# Shaping a nanobody against a bacterial HEPN domain protein

The target is a bacterial HEPN domain-containing protein: MPPEDAGASEAREWLSKARGDLRAAEHGATAQPPITGDMVFHAQQVVEKSLKAFLSRHEVPFRKTHNLVELGEQSARLEPDLEPLLRKAAYLTEYSWRFRYPGDAEEPDIDEAREAVDLAAEVLEAILDRIPEPRS

The starting binder is a nanobody (VHH): QVKLQESGGGLVQPGGSLRLSCASSVPLSSIDIMGWYRQAPGKQRELVAGIAGSTALRYADSVKGRFTISRDDAKNTVFLQMNSLTTEDTAVYYCNAGVERGDDPYRYWGQGTQVTVSS

Here is the predicted structure of the unmutated complex.
Amino acid sequence: MPPEDAGASEAREWLSKARGDLRAAEHGATAQPPITGDMVFHAQQVVEKSLKAFLSRHEVPFRKTHNLVELGEQSARLEPDLEPLLRKAAYLTEYSWRFRYPGDAEEPDIDEAREAVDLAAEVLEAILDRIPEPRS
Amino acid sequence: QVKLQESGGGLVQPGGSLRLSCASSVPLSSIDIMGWYRQAPGKQRELVAGIAGSTALRYADSVKGRFTISRDDAKNTVFLQMNSLTTEDTAVYYCNAGVERGDDPYRYWGQGTQVTVSS
């Protein structure tokens, strides 16, 4: 494989992790009962890592953050066509904080968790369409 | 290390309005996400509204169109404007701040402010 620049390499690493999170979320959906807290946690991680991949590919620095509004605004400045989708996904930010402490809100029901996972998958697909992968 | 102080709760008649305030001991720019939660007697605490930066993230379905979350960075304060209140809005309302420390999220809670909607 020819060497690639650091941005492309880092973007590929982020995408690999995002795919892993999506797989974990989908596996949580198959549990009995479904592990809806894990589903939404991983859905947020899919979007976060997809956006970090996109920013890395364009060599735009970003904070260590779970804040999808911040990452989404940075990404939309590069690709305005993403803005409606990323605005729709921004609420997933709350899932990074919602399940960390005793006494937090109940885990989401399966319909909410499914919606989050589907939205996260949509974001990952949109990012993949804008970061072509090398052929093996 | 983030201290949050809620105010603005009280007793109000159905159809009335209240504005809750949550003052932060640190600049809001150092907080990644803020939100309002509520807990009614015998129920689990639920997210009412969240905000990151100046963007409202989402509202609970039961409050959509009636409640508005906002923030004022100069005052280090987040607000919840509550209109068209019903008895089902009776709860203790808690302010919450999420911050990142390294890779770990941390959360801070206020002590809560009581909102009672009654004839």

The site combines a polar target loop, R63 to N67, with helical surfaces carrying V69, E73, A90, Y91, E94 and W97. At the start, the binder's CDR2 loop covers target V69, A90 and Y91, while CDR1 and CDR3 meet at target W97. Binder D32 and D103 form salt bridges with target R63 and K64, respectively.

Numbering is sequential along each chain and follows no antibody scheme. Every structure and binding outcome here comes from computation, not experiment.

## Variant 1: A52S/L57Y

What happens when two hydrophobic CDR2 residues become serine and tyrosine?

Result: Predicted binding is improved, and this variant becomes the running best. Binder S52 stays against target V69 and adds a hydrogen bond to N67. Where leucine lay against target A90, Y91 and E94, tyrosine touches V69 and hydrogen-bonds to E94. Hydroxyl groups plausibly suit this mixed polar and nonpolar patch, though neither substitution can be credited alone.

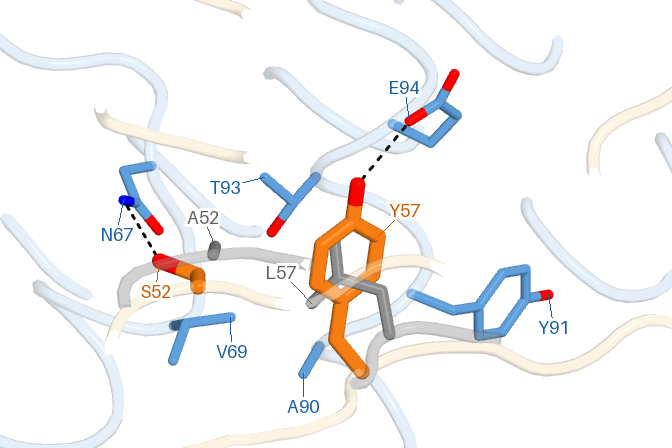
L57Y and A52S near target N67, V69 and E94, with old side chains gray, new ones orange and target residues blue. Here and below, any dashes link polar atoms that lie close in one sampled model; the text counts only contacts that most of the models share.

## Variant 2: T55D/Y57P

How does CDR2 respond to an aspartate and a proline?

Result: Computed binding goes down sharply. The variant cannot be placed reliably on the target, so its contacts are unknown. Binder T55 hydrogen-bonded to target E73, which an aspartate might repel, and proline removes the tyrosine ring while constraining the backbone. Either could be responsible.

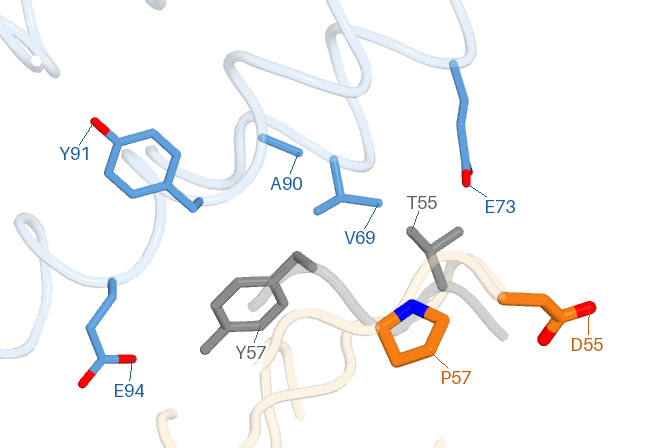
Y57P and T55D laid onto the earlier design's pose, near target V69, E73 and E94.

## Variant 3: R107F

What if an aromatic ring replaces the arginine in CDR3?

Result: Predicted binding is essentially unchanged, and binder R107 stays. Both side chains rest against target W97, and phenylalanine also reaches R98, suggesting that either flat group can cover the tryptophan. Binder Y57 loses its hydrogen bond to target E94 but gains contact with Y91.

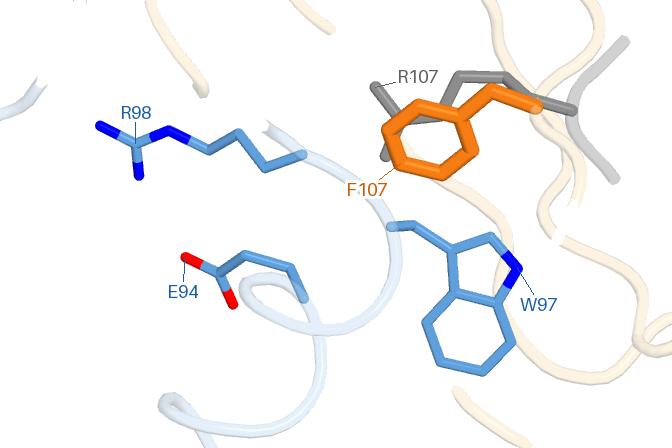
R107F beside target E94, W97 and R98.

## Variant 4: Y57K

What does a lysine do in place of the CDR2 tyrosine?

Result: The substitution is predicted to destabilize the complex severely, and no trustworthy arrangement emerges. Lysine could in principle pair with target E94, but its flexible, charged chain probably cannot replace a ring lying against V69. This single change shows that binder position 57 matters in its own right.

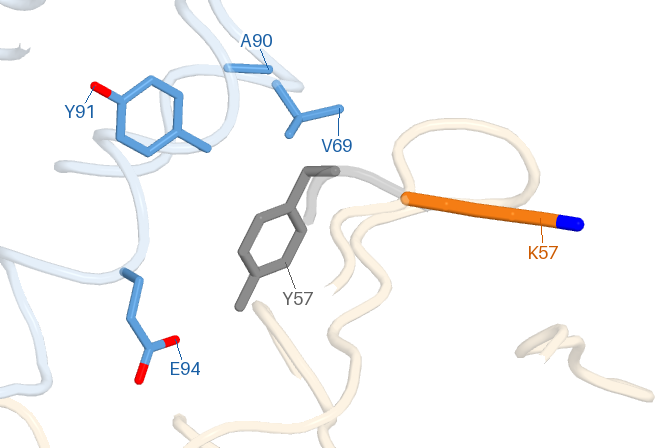
Y57K superimposed on the earlier design's pose, with target V69, A90, Y91 and E94.

## Variant 5: T55S/G98A/G102M/R107F

Suppose a CDR2 threonine shrinks while CDR3 loses two glycines and takes the phenylalanine again. What follows?

Result: Predicted binding is greatly reduced. Binder S55 keeps the hydrogen bond to target E73 but leaves V69. The glycines grazed target W97 and K64, whereas binder A98 and M102 find no lasting partner. Binder F107 lies against target W97 and Y101. Since R107F alone is neutral, suspicion falls on the other substitutions or the combination, perhaps through lost packing or loop flexibility.

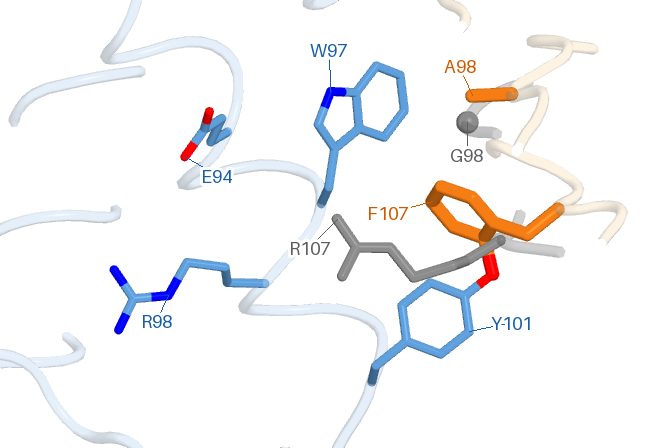
R107F and G98A with target E94, W97, R98 and Y101.

## Variant 6: P105Q

What comes of exchanging the CDR3 proline for glutamine?

Result: Computed binding goes up, and P105Q joins the running best. Proline sat against target W97 and R100, with a backbone hydrogen bond to Y101. Glutamine keeps the W97 contact, reaches target H66 and hydrogen-bonds to R100. Its longer, polar side chain appears better matched to these neighbors, and releasing proline's backbone constraint may also help.

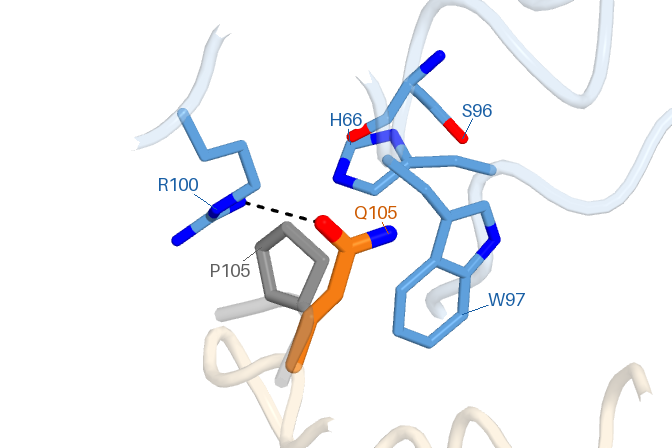
P105Q among target H66, S96, W97 and R100.

## Variant 7: D32I

How does the design fare with a hydrophobic residue replacing the CDR1 aspartate?

Result: Computed binding drops steeply. Isoleucine touches target N67 and W97 and removes a like-charge approach to E70, but it gives up the salt bridge with R63. That charge pair seems worth more than the new packing.

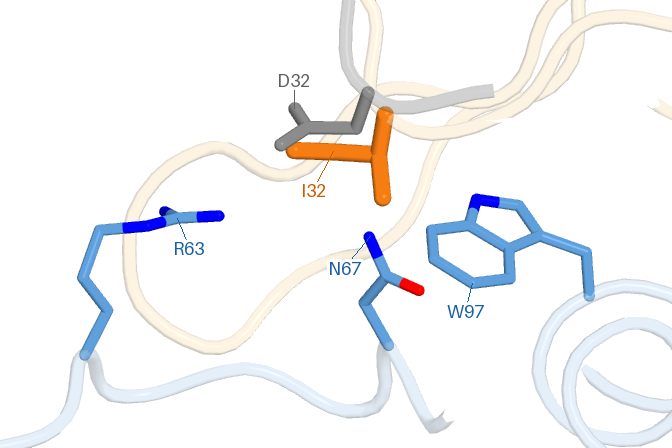
D32I near target R63, N67 and W97.

## Variant 8: D104S

What about turning a CDR3 aspartate into serine?

Result: Predicted binding stays about level, and the substitution is not kept. Neither side chain at binder position 104 holds a contact with the target, which probably explains why this charge is dispensable.

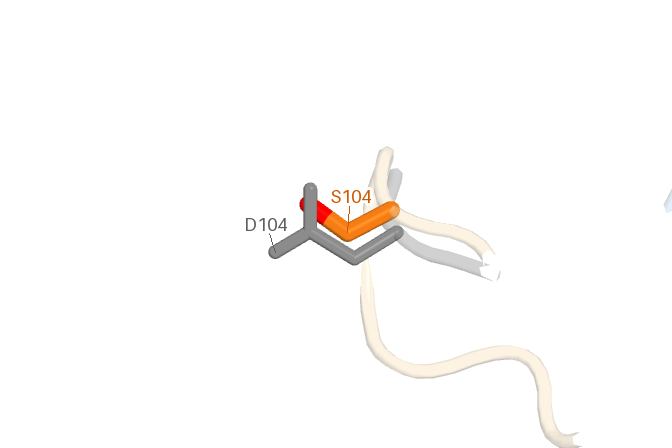
D104S, with no target residue close enough to be drawn.

## Variant 9: A56P

Does a proline at this CDR2 position make a difference?

Result: Computed binding hardly moves, so binder A56 remains. Neither residue engages the target consistently here, and the loop apparently accommodates the stiffer backbone.

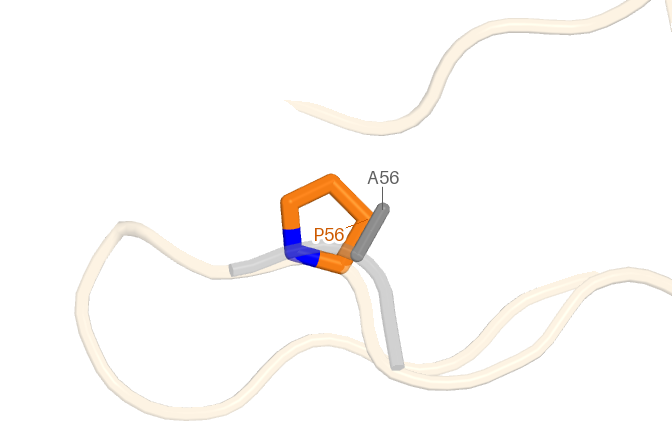
A56P, shown without target residues because none is near enough.

## Variant 10: S52T/G98N

What is the effect of enlarging two small residues, one in CDR2 and one in CDR3?

Result: The pair is predicted to destabilize the complex strongly. Threonine preserves serine's contacts with target N67 and V69, and asparagine meets W97 more fully than glycine did. However, binder Y57 and framework Y37 both lose hydrogen bonds to target E94. The added bulk may disturb the surrounding fit even though the local contacts look sound.

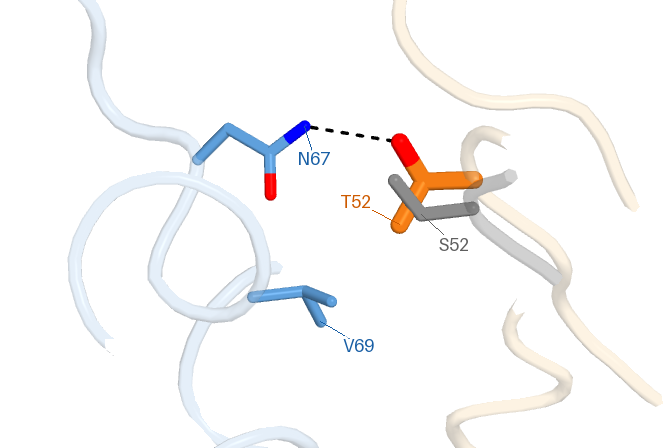
S52T next to target N67 and V69.

## Variant 11: S29T

And if serine becomes threonine in CDR1?

Result: There is no clear change in predicted binding, and binder S29 is retained. The position has no persistent target partner before or after, so the extra methyl group likely has little to act on.

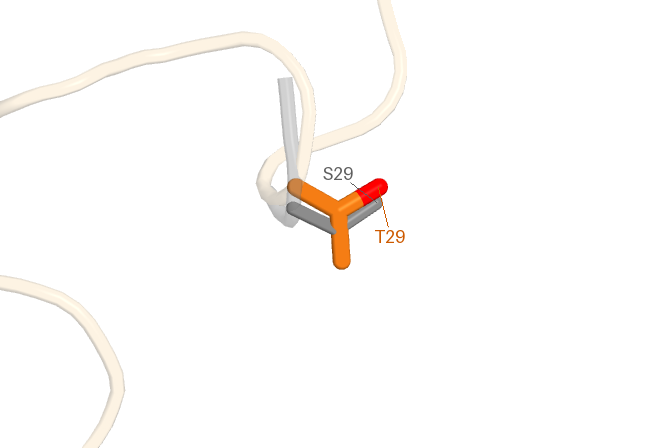
S29T, with no target residue within drawing distance.

## Variant 12: E100H/D103S

What happens when two CDR3 acids give way to histidine and serine?

Result: Predicted binding is much reduced. Like the glutamate, histidine touches target T65 and W97 and hydrogen-bonds to the H66 backbone, but it lacks the salt bridge to R63 and the hydrogen bond to T65. Binder S103 only skims target K64 and H66, where aspartate formed a salt bridge with K64. The likely lesson is that this basic loop favors acidic partners, although the two losses cannot be separated.

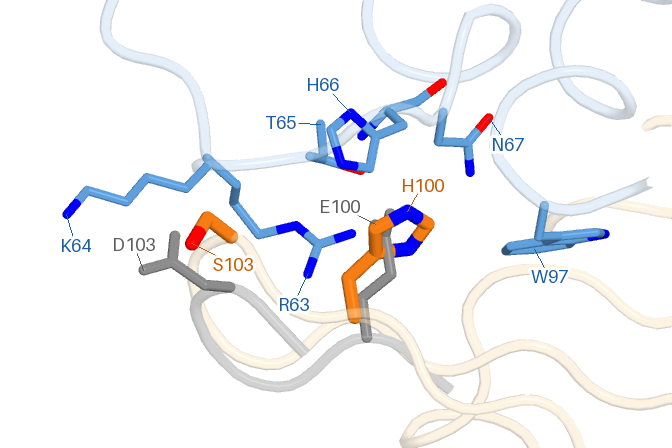
E100H and D103S beside target R63, K64, T65, H66 and W97.

## Variant 13: I31L/T55I/R58G/V99H

How do substitutions spread over all three CDRs add up?

Result: Together they are predicted to stabilize the complex, and all four enter the running best. Binder I55 keeps contact with target V69 but gives up the E73 hydrogen bond. Binder L31 and H99 have no stable target contacts, much like their predecessors.

The biggest change in contacts is at binder position 58. Arginine touched target Y91, E94 and Y95 and formed a salt bridge with E112, but also sat near the positive target R98. Glycine merely brushes target Y91. The binder shifts, bringing its Y37 against target W97 and R98. Removing bulk and charge repulsion may permit this fit, but no variant isolates the cause.

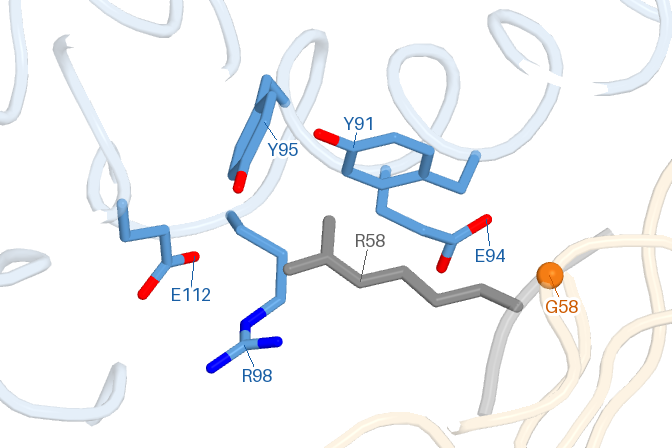
R58G with target Y91, E94, Y95, R98 and E112.

## Variant 14: D32E/Y57S

What if the CDR1 acid grows longer and the CDR2 tyrosine becomes serine?

Result: Computed binding falls a long way. Binder E32 still pairs with target R63, and binder S57 hydrogen-bonds to target E94 and, through its backbone, to Y91. Yet the ring's packing against target V69, A90 and Y91 is gone, and the binder moves. A hydroxyl alone seems insufficient at position 57, though the longer acid may share the blame.

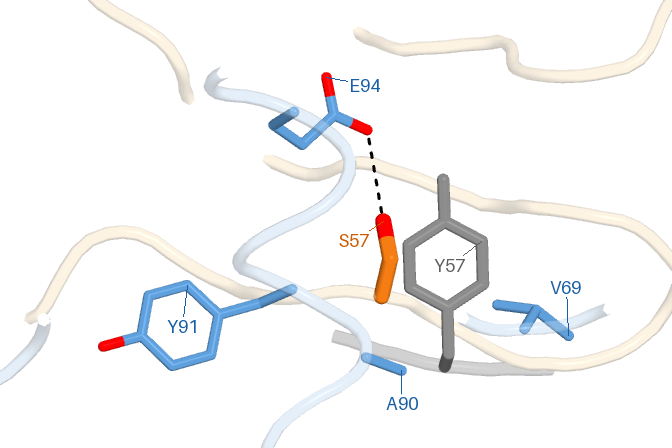
Y57S near target V69, A90, Y91 and E94.

## Variant 15: D32T/G58E

What results from removing an acid in CDR1 and adding one in CDR2?

Result: Predicted binding is reduced by a wide margin. Threonine leaves only a faint contact with target R63 in place of the salt bridge, echoing D32I. Binder E58 meets target Y91 more fully than glycine, but binder Y37 loses target R98, and binder R107 loses its salt bridge with target E94. Both substitutions may contribute.

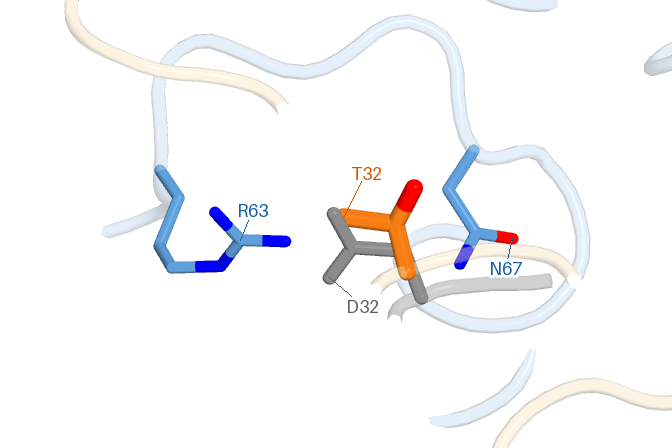
D32T beside target R63 and N67.

## Variant 16: S52I

How does isoleucine compare with serine at this CDR2 position?

Result: Computed binding goes down. Isoleucine keeps contact with target V69 and adds T93, but its side chain cannot hydrogen-bond to N67. The binder shifts, and its Y37 leaves target W97. The position appears to prefer something small and polar.

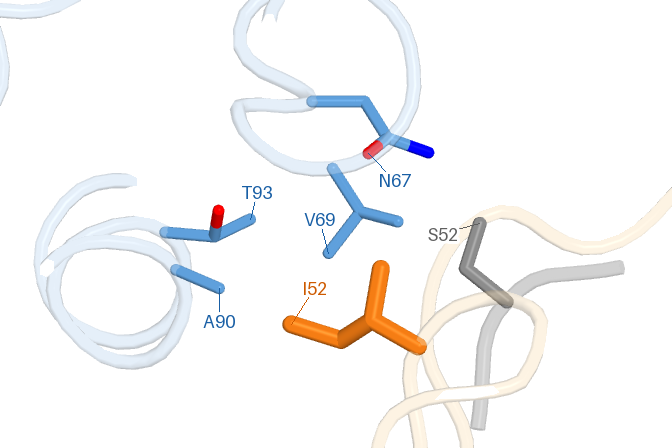
S52I among target N67, V69, A90 and T93.

## Variant 17: S52G/I55M

What happens if one CDR2 side chain disappears while another lengthens?

Result: A large loss of binding is predicted. Glycine forfeits the hydrogen bond to target N67 and most of the V69 contact. Methionine extends beyond target V69 to E73 and R87, but binder Y37 comes away from target W97 and R98. The new contacts apparently fail to offset these losses.

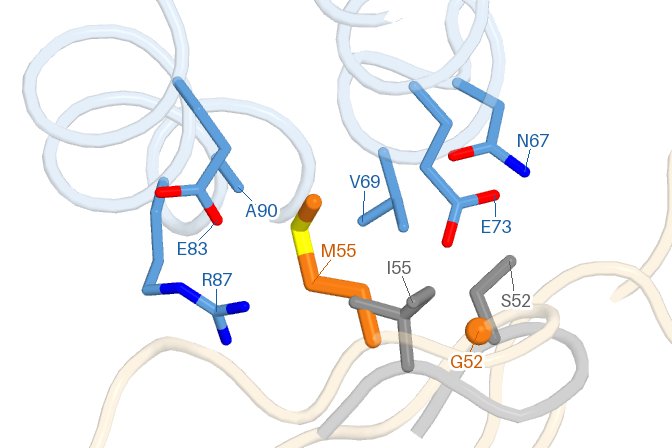
I55M and S52G with target N67, V69, E73 and R87.

## Variant 18: D32I/S52A/N96Q/D103W

How does the binder fare with a more hydrophobic residue in each CDR, plus a longer amide in CDR3?

Result: These substitutions are predicted to destabilize the complex greatly, and the variant finds no dependable placement. The original side chains supplied salt bridges to target R63 and K64, a hydrogen bond to N67 and contact with W97. Removing several polar anchors at once is a plausible cause, but there are no new contacts to confirm it.

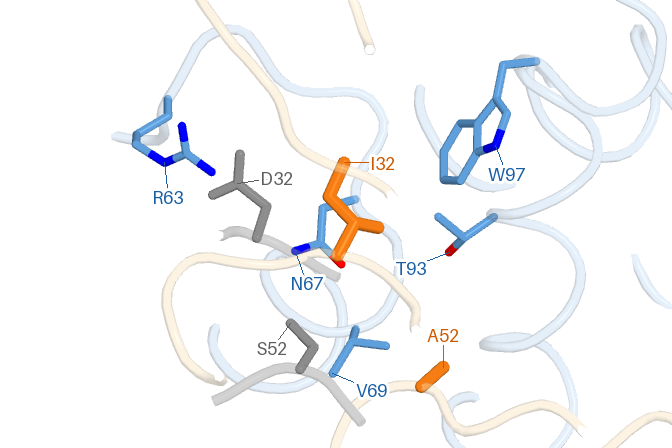
D32I and S52A overlaid on the earlier design's pose, near target R63, N67, V69 and W97.

## The resulting design

The best design overall is variant 13, which carries I31L/A52S/T55I/L57Y/R58G/V99H/P105Q relative to the start. Its predicted binding is greatly improved, and its interface is modelled with confidence.

Its sequence is: QVKLQESGGGLVQPGGSLRLSCASSVPLSSLDIMGWYRQAPGKQRELVAGISGSIAYGYADSVKGRFTISRDDAKNTVFLQMNSLTTEDTAVYYCNAGHERGDDQYRYWGQGTQVTVSS

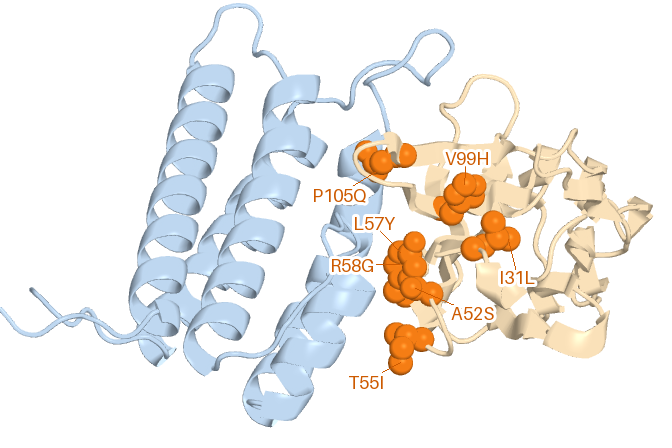
The whole final complex, with the target pale blue, the binder pale orange and side chains that differ from the start as orange spheres.

## What this target wants from a binder

Along the target's basic loop, the predictions favor acids: binder D32 for target R63, binder D103 for target K64, and binder E100 for target T65 and the H66 backbone. The evidence is most direct for D32, the only one changed alone.

In CDR2, they favor a small hydrogen-bonding serine at position 52, facing target N67, and a tyrosine at 57 that covers target V69, A90 and Y91 while bonding to E94. Binder I55 and G58 are supported only as part of a group of substitutions.

In CDR3, glutamine is preferred to proline at 105, where it ends up against target H66 and hydrogen-bonded to S96. Target W97 is covered by binder Y37, N96, R107 and W109, so the framework shares in the interface. Phenylalanine is tolerated at binder position 107 in an earlier design, and the changes tried at 29, 56 and 104 matter little.

The predictions argue against removing the acids that face the loop, replacing the ring of binder Y57, or changing the size of binder S52. Enlarging binder G98 is also suspect, though it is tried only alongside other substitutions.